The target is a protein from Cytophagales that contains a phosphoribulokinase/uridine kinase domain. The site combines helical, strand and loop residues, and the binder, an 88-residue miniprotein, meets it mainly through its first helix and fifth strand.

Target sequence: MLIGIGGVSRSGKSTLANLLVTHFRKTGKKAIIFHQDDFVFPETQIPKVRDKTDWESPASIDHQLLYELVKEFKDRFDVVIVDGLFAFYDENLNSLYDKRLFVKISRRSFYIRKVADRRWGYVPTWFVDHIWKSFLKYGNSKTIHGDYLTISGEDEFDMKKALKYLEG

Starting binder sequence: MARFDSDELRIRLGDTEVVFRREGNTLVVEVDGREIAAVELDDDEFDVVAAKVNEYARRGDSFNLSLPGGVKLRFTKQSDGSWEVERE

The two are predicted to dock like this:
């Protein structure tokens, strides 16, 4: 089973992916996560917005390499998860998903979480706004081609709802 | 098919040598002879790591490698052609 997990930055996609892997492994299944953020192009190949590299746009991701690796390995595991802001953007990879999860948070929650994240230093407000706009254009649930389930990322995940959908 | 040809995958990144060594079910990652990570993988997970590392080494590009247990390695090519390897 190939599962895509989408949602804006800081929505909890990777946390949900890890919870699902833990669940499936406890039931004796082989599971793996492909993190889309591991498949970035070199900075010199990524377009800029103003004077900053546009790390959180679909152009930053090597969708072809991710697709090729997922296609090669998906049948060697019982469960394969792809998580990423743009998990559903590439139609070749999107066509392989058996199930799609979208982790939703409000714009307010995104801003609070993104501003609180000090790992990258100061991030200008205009760039935080750019990330949200890029998400709305390319990563929002309205852009998903195919059936999907929305799970709230505001609080503790509704794992019963998620598993009912994945196992139905 | 990308896989470990032996118990070890040796990659040269400029003057930096990175070794991905399989010791049973443990992947050991060394940079210039110094261990920076050790994580448990199954056979199929080893092959996924091998496929990714071989492709990025072939390209000569910066890359990230997410491993079990929250281990993330960052391989960065500097402007002078040297490489920095960091564990997040």

Nothing here is measured in a laboratory: all structures and outcomes are computed.

At the outset, the binder's Val48 rests on a hydrophobic patch formed by the target's Ile32, Phe34, Phe73 and Phe77, while its Asp44, Glu45 and Asp47 pair with nearby basic side chains. Further along, the binder meets the target's Asp38, Phe39 and Leu65. Each candidate is made from, and compared with, the current lead, initially this starting design. All substitutions are in the binder.

## Candidate 1

Changing tyrosine 56 to phenylalanine and glycine 60 to aspartate likely makes a tighter binder than the starting design. In the helix, Tyr56 touches only the target's Leu65, whereas Phe56 also reaches Asp38 and Phe39; losing the hydroxyl may let the ring settle more closely. The binder's Arg59 and Asp61 gain hydrogen bonds to the target's Val40 backbone and Thr44, respectively. Loop position 60 makes no lasting contact, but its contribution cannot be separated. This candidate becomes the current lead.

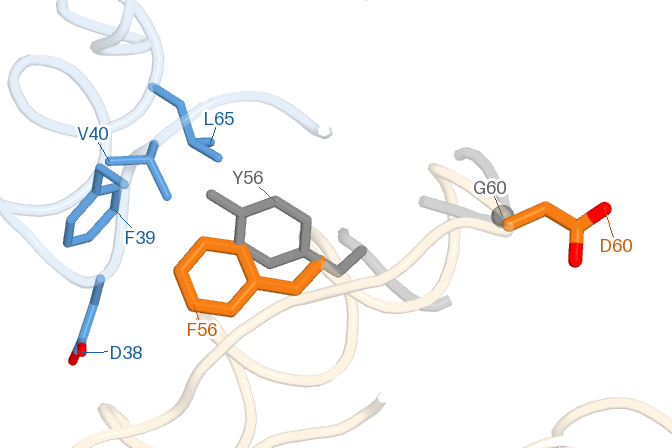
Tyrosine 56 to phenylalanine and glycine 60 to aspartate, with the target's Asp38, Phe39, Val40 and Leu65; old side chains are gray, new ones orange and target residues blue. Each close-up shows one of several predicted models, with close polar atoms joined by dashes; some don't hold up in repeat predictions, and the text doesn't count them.

## Candidate 2

Consider lysine 52 to glutamine with arginine 74 to lysine, a pair predicted to leave binding about the same. Gln52, in the helix, gives up the salt bridge to the target's Asp38 but still lies against Phe39, suggesting that the charge is dispensable. Strand position 74 has no steady contact with the target. The current lead stands.

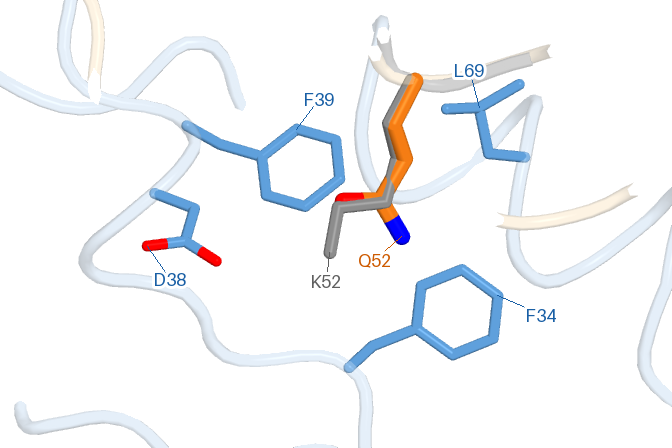
Lysine 52 to glutamine, with the target's Phe34, Asp38, Phe39 and Leu69.

## Candidate 3

Binding by the variant with arginine 3 to methionine and valine 48 to isoleucine is predicted to trail the current lead's. Met3 removes a positive loop charge near the target's Arg76, which should be harmless. Ile48, although larger than valine, loses contact with the target's Ile32, so the patch may have little room for an extra carbon. Neither substitution is kept.

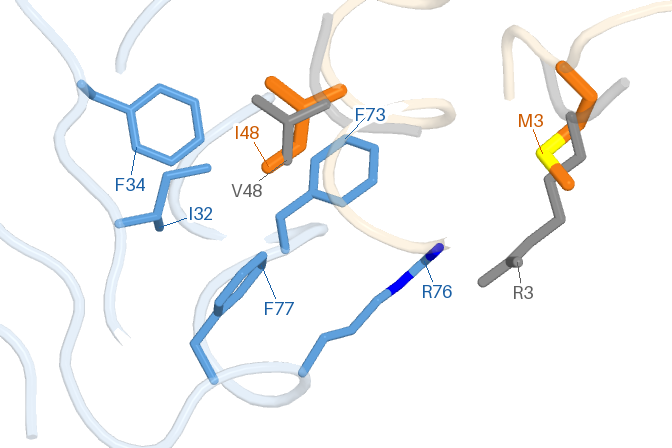
Valine 48 to isoleucine and arginine 3 to methionine, with the target's Ile32, Phe34, Phe73, Arg76 and Phe77.

## Candidate 4

The computed call for methionine 1 to asparagine, glutamate 45 to tyrosine, valine 48 to phenylalanine and leucine 65 to asparagine is a large loss. Tyr45 exchanges the salt bridge to the target's Arg25 for contacts with Lys30, Ala31 and Ile32. Phe48 still covers the hydrophobic patch, but the binder shifts, and its Lys52 and Glu55 leave the target's Phe39 and Leu65. The two new rings plausibly displace the helix; the asparagines replace only marginal contacts.

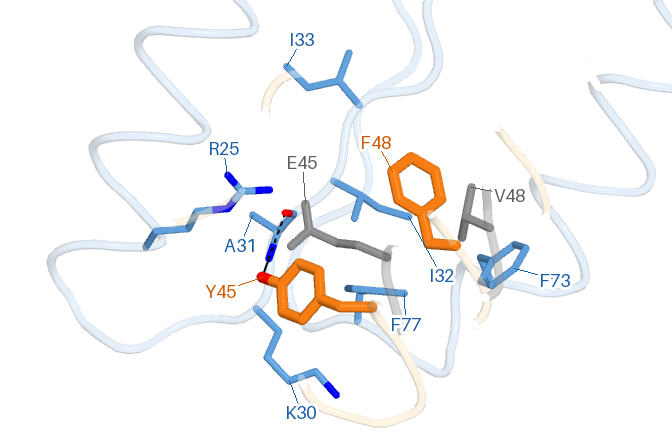
Valine 48 to phenylalanine and glutamate 45 to tyrosine, with target residues including Arg25, Ile32, Phe73 and Phe77.

## Candidate 5

The sequence containing glutamate 45 to aspartate and lysine 52 to glutamine is predicted to bind much more loosely. Since Gln52 is tolerated in candidate 2, suspicion falls on Asp45. It keeps the salt bridge to the target's Arg25 but no longer touches Phe77, and the binder's Asp44 loses its bridges to the target's Lys30 and Arg76. A shorter acid may reach Arg25 only by pulling its neighbour out of place.

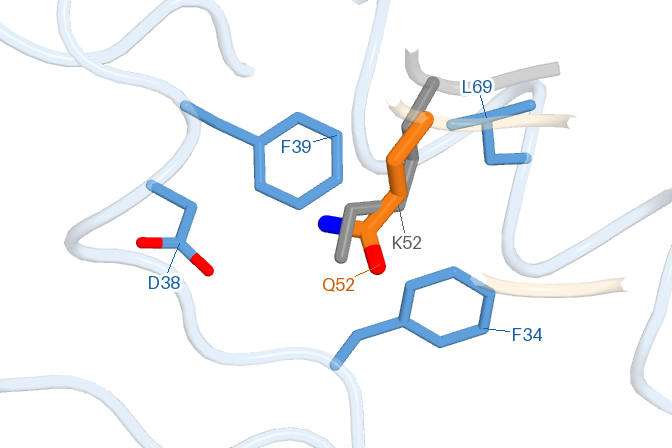
Lysine 52 to glutamine, with the target's Phe34, Asp38, Phe39 and Leu69.

## Candidate 6

With aspartate 42 to glutamate, lysine 52 to arginine, glutamate 55 to aspartate and serine 62 to aspartate, predicted binding gets much worse. Arg52 bonds to the backbone of the target's Asp38 instead of forming a salt bridge, and the binder's Phe56 loses both Asp38 and Phe39, perhaps crowded out by the arginine. Glu42 touches the target's Lys30, Asp55 stays on its Leu65, and the binder's Asp62 makes no contact. No single cause is isolated.

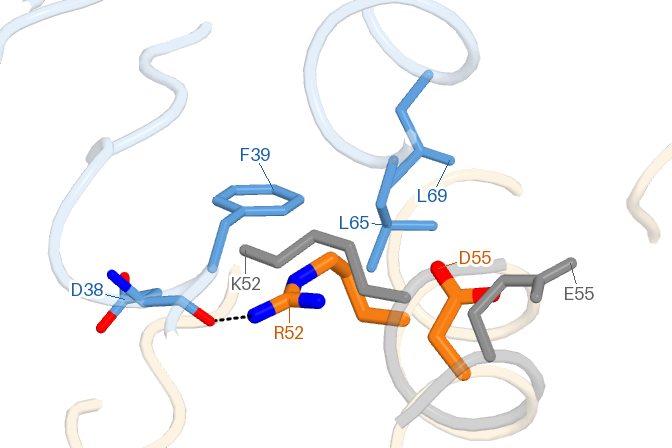
Lysine 52 to arginine and glutamate 55 to aspartate, with the target's Asp38, Phe39, Leu65 and Leu69.

## Candidate 7

Changing alanine 51 to leucine and lysine 52 to phenylalanine likely makes a looser binder than the current lead. On the helix, Leu51 reaches the target's Leu69 as well as Phe73, and Phe52 lies against Asp38 and Phe39 without the former salt bridge. The binder's Phe56, however, loses the target's Asp38. The added bulk may compete with existing packing.

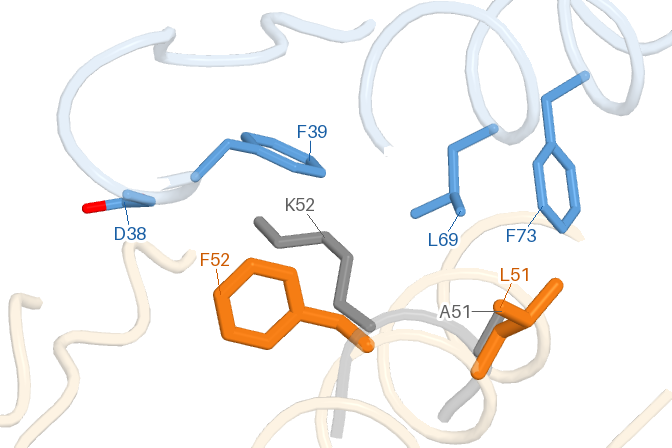
Lysine 52 to phenylalanine and alanine 51 to leucine, with the target's Asp38, Phe39, Leu69 and Phe73.

## Candidate 8

Consider aspartate 42 to asparagine, glutamate 45 to aspartate, alanine 51 to leucine and asparagine 64 to glycine, which together are predicted to worsen binding greatly. Asp45 again leaves the target's Phe77, and the binder's Asp44 again loses the target's Arg76, echoing candidate 5. New contacts from Asn42 to the target's Arg25 and from Leu51 to its Leu69 apparently do not compensate. Position 64 only grazes the target either way.

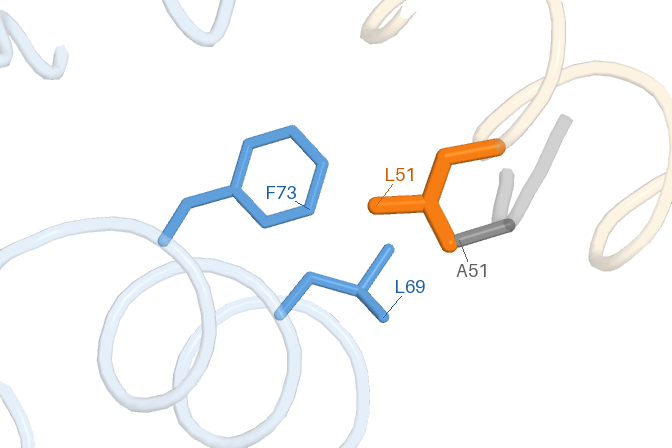
Alanine 51 to leucine, with the target's Leu69 and Phe73.

## Candidate 9

Binding by the variant with aspartate 44 to serine and phenylalanine 56 to isoleucine is expected to fall short of the current lead's. Asp44 bridges the target's Lys30 and Arg76, whereas neutral serine offers a hydrogen bond to Lys30 and does not reach Arg76. At the helix's other end, Ile56 loses the target's Leu65. Either loss could account for the result.

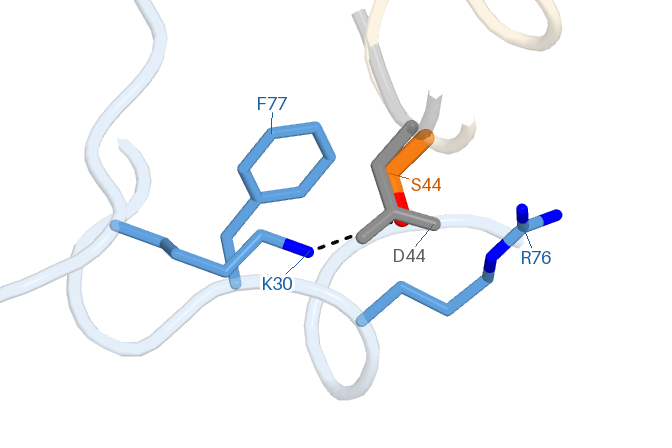
Aspartate 44 to serine, with the target's Lys30, Arg76 and Phe77.

## Candidate 10

The computed call for aspartate 44 to serine, glutamate 55 to aspartate, leucine 65 to isoleucine and serine 66 to isoleucine is a large loss. Ser44 forms neither salt bridge, and Asp55 sits near the like-charged Glu68 of the target. On the strand, Ile65 makes no contact, while Ile66 loses the target's His35 and both the side-chain and backbone hydrogen bonds to Asp38. The binder shifts, plausibly because separate polar anchors fail together.

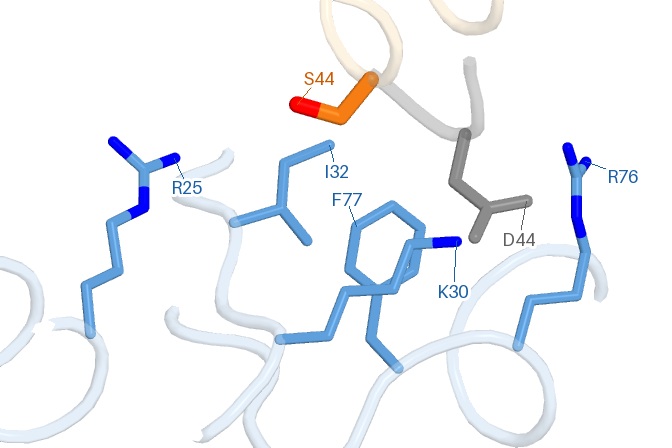
Aspartate 44 to serine, with the target's Arg25, Lys30, Ile32, Arg76 and Phe77.

## Candidate 11

The sequence containing aspartate 44 to histidine, phenylalanine 56 to proline, aspartate 61 to alanine and leucine 65 to alanine is predicted to bind far more loosely. It cannot be placed reliably on the target, so its contacts are unknown. The substitutions remove the acid between the target's Lys30 and Arg76, the ring on Phe39 and the hydrogen-bond partner of Thr44. Proline may also distort the helix.

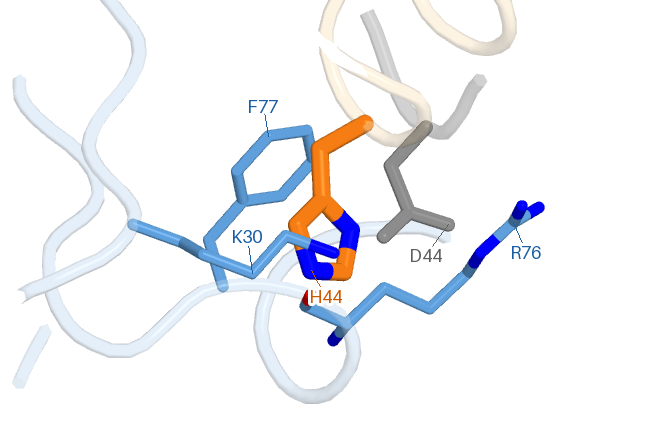
Aspartate 44 to histidine, laid onto the earlier design's pose, with the target's Lys30, Arg76 and Phe77.

## Candidate 12

With glutamate 45 to aspartate, alanine 51 to glutamate, glutamate 55 to tyrosine and serine 66 to asparagine, predicted binding gets much worse. Asp45 once more coincides with the binder's Asp44 losing its salt bridges. Glu51 brings a negative charge close to the target's Glu72, probably a repulsive pairing. Asn66 hydrogen-bonds to the target's Asp38 but loses the backbone bond and the His35 contact. Tyr55 stays on the target's Leu65.

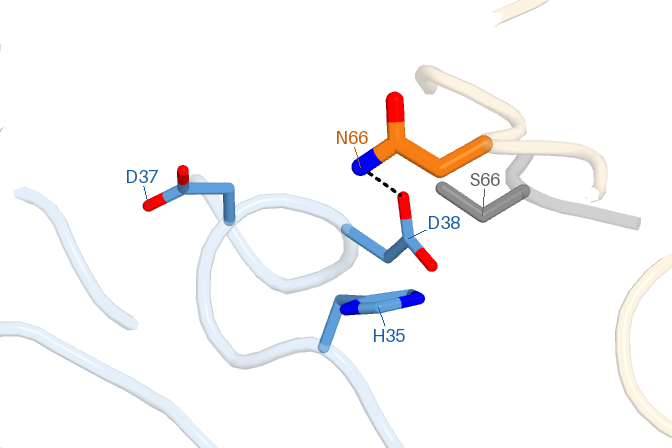
Serine 66 to asparagine, with the target's His35, Asp37 and Asp38.

## Candidate 13

Changing aspartate 44 to leucine and valine 48 to arginine likely makes a far looser binder. No dependable binding arrangement emerges, so only chemistry suggests a reason: leucine cannot pair with the target's Lys30 and Arg76, and arginine brings a long, charged side chain to the hydrophobic patch.

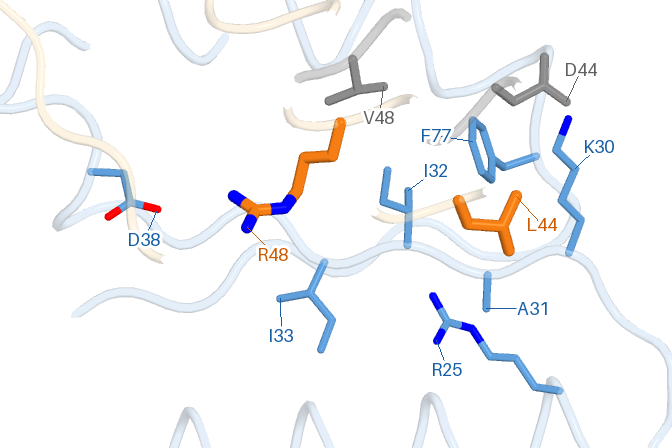
Valine 48 to arginine and aspartate 44 to leucine, with target residues including Arg25, Lys30, Ile32 and Phe77.

## Candidate 14

Consider lysine 52 to glutamine, glutamate 55 to alanine, arginine 59 to lysine and serine 66 to threonine, which together are predicted to improve binding. Gln52 and Ala55 stay on the target's Phe39 and Leu65. Lys59 retains the target's Val40 backbone and Pro42 but drops the salt bridge to Asp62, and Thr66 preserves all of serine's contacts. The binder's Asp61 switches from the target's Thr44 to the Glu43 backbone.

These contacts do not readily explain the gain. Alanine favors helices and removes an acid near the target's Glu68, and threonine suits strands, but no contribution is isolated. All four substitutions enter the new current lead.

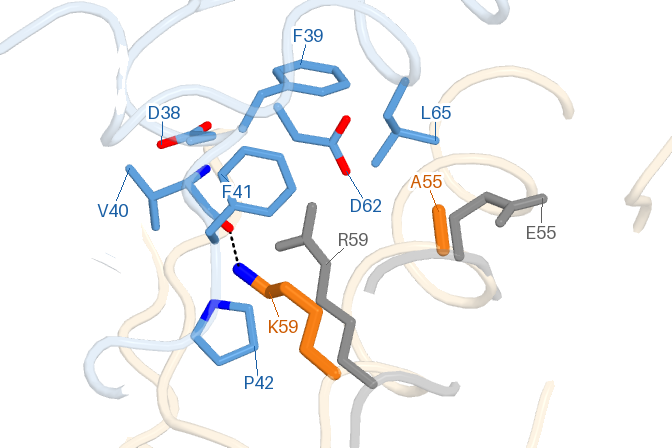
Arginine 59 to lysine and glutamate 55 to alanine, with target residues including Val40, Pro42, Asp62 and Leu65.

## Candidate 15

Binding by the variant with aspartate 42 to tryptophan and threonine 66 to asparagine is predicted to trail the current lead's. In that lead, the loop's Asp42 forms a salt bridge with the target's Lys30; tryptophan merely rests against Lys30 and Arg25. Asn66 again loses the backbone hydrogen bond to the target's Asp38, suggesting that a small hydroxyl side chain seats the strand better. Neither is kept.

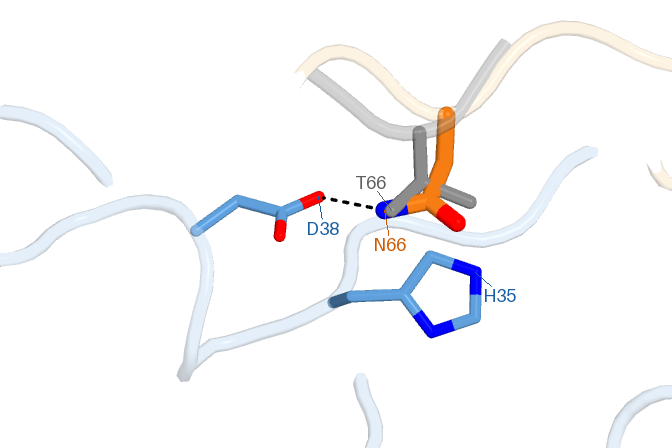
Threonine 66 to asparagine, with the target's His35 and Asp38.

## Candidate 16

The computed call for arginine 74 to lysine and tryptophan 83 to phenylalanine is essentially no change. Both are conservative strand substitutions: position 74 only brushes the target's Trp120, and position 83 makes no steady contact. The current lead is retained.

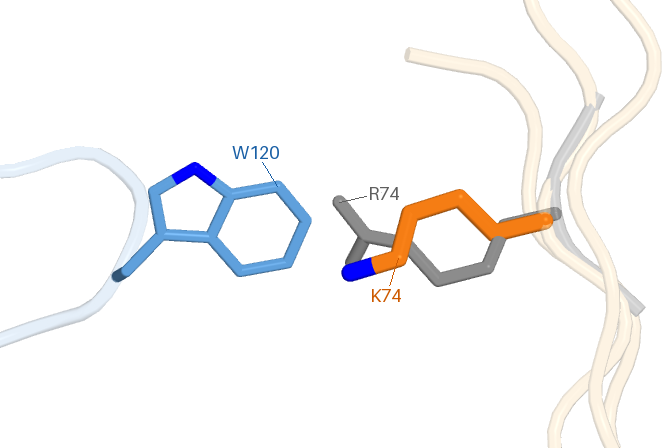
Arginine 74 to lysine, with the target's Trp120.

## Candidate 17

The sequence containing glutamine 52 to lysine, phenylalanine 56 to leucine, alanine 57 to threonine and leucine 65 to phenylalanine is predicted to bind more loosely. Lys52 restores the salt bridge to the target's Asp38 but leaves Phe39. Leu56 only skims the target's Asp38, Phe39 and Leu65, probably lacking the ring's breadth. The binder's Thr57 and Phe65 offer little or no contact. These substitutions are dropped.

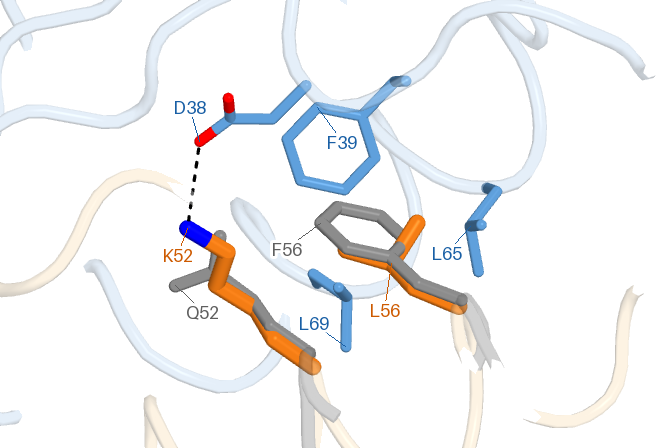
Phenylalanine 56 to leucine and glutamine 52 to lysine, with the target's Asp38, Phe39, Leu65 and Leu69.

## The final design

The best design is candidate 14, which carries Gln52, Ala55, Phe56, Lys59, Asp60 and Thr66. It is predicted to bind far better than the start, with a confidently modelled interface.

Final binder sequence: MARFDSDELRIRLGDTEVVFRREGNTLVVEVDGREIAAVELDDDEFDVVAAQVNAFARKDDSFNLTLPGGVKLRFTKQSDGSWEVERE

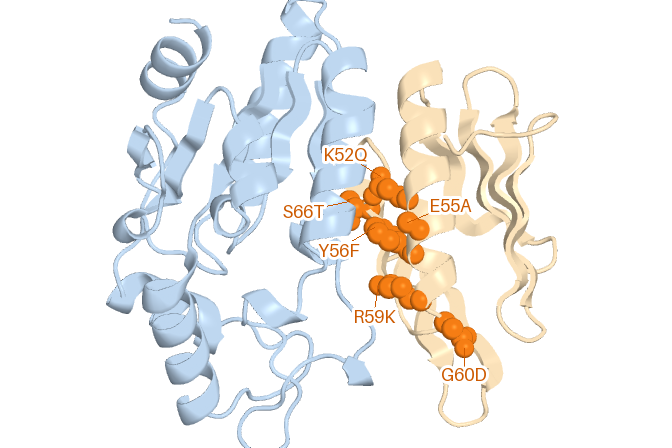
The final complex, with the target pale blue, the binder pale orange and side chains that differ from the start as orange spheres.

## What the target wants

The predictions favor a compact hydrophobic centre, with the binder's Val48 on the target's Ile32, Phe34, Phe73 and Phe77, and its Ala51 on Phe73. Beside it they favor acids facing the target's Arg25, Lys30 and Arg76: aspartate at binder positions 42, 44 and 47, and the longer glutamate at 45. Further along, they favor phenylalanine at binder position 56, spanning the target's Asp38, Phe39 and Leu65, and serine or threonine at 66, hydrogen-bonded to Asp38. The binder's Lys59 and Asp61 hold the target's backbone near Pro42, while salt bridges from binder positions 52 and 59 appear dispensable.

Although mostly tested in combination, the changes the predictions discourage are consistent: enlarging binder positions 48 or 51, removing the charge at 44, shortening 45, replacing the ring at 56 with an aliphatic side chain, and giving up the small hydroxyl side chain at 66.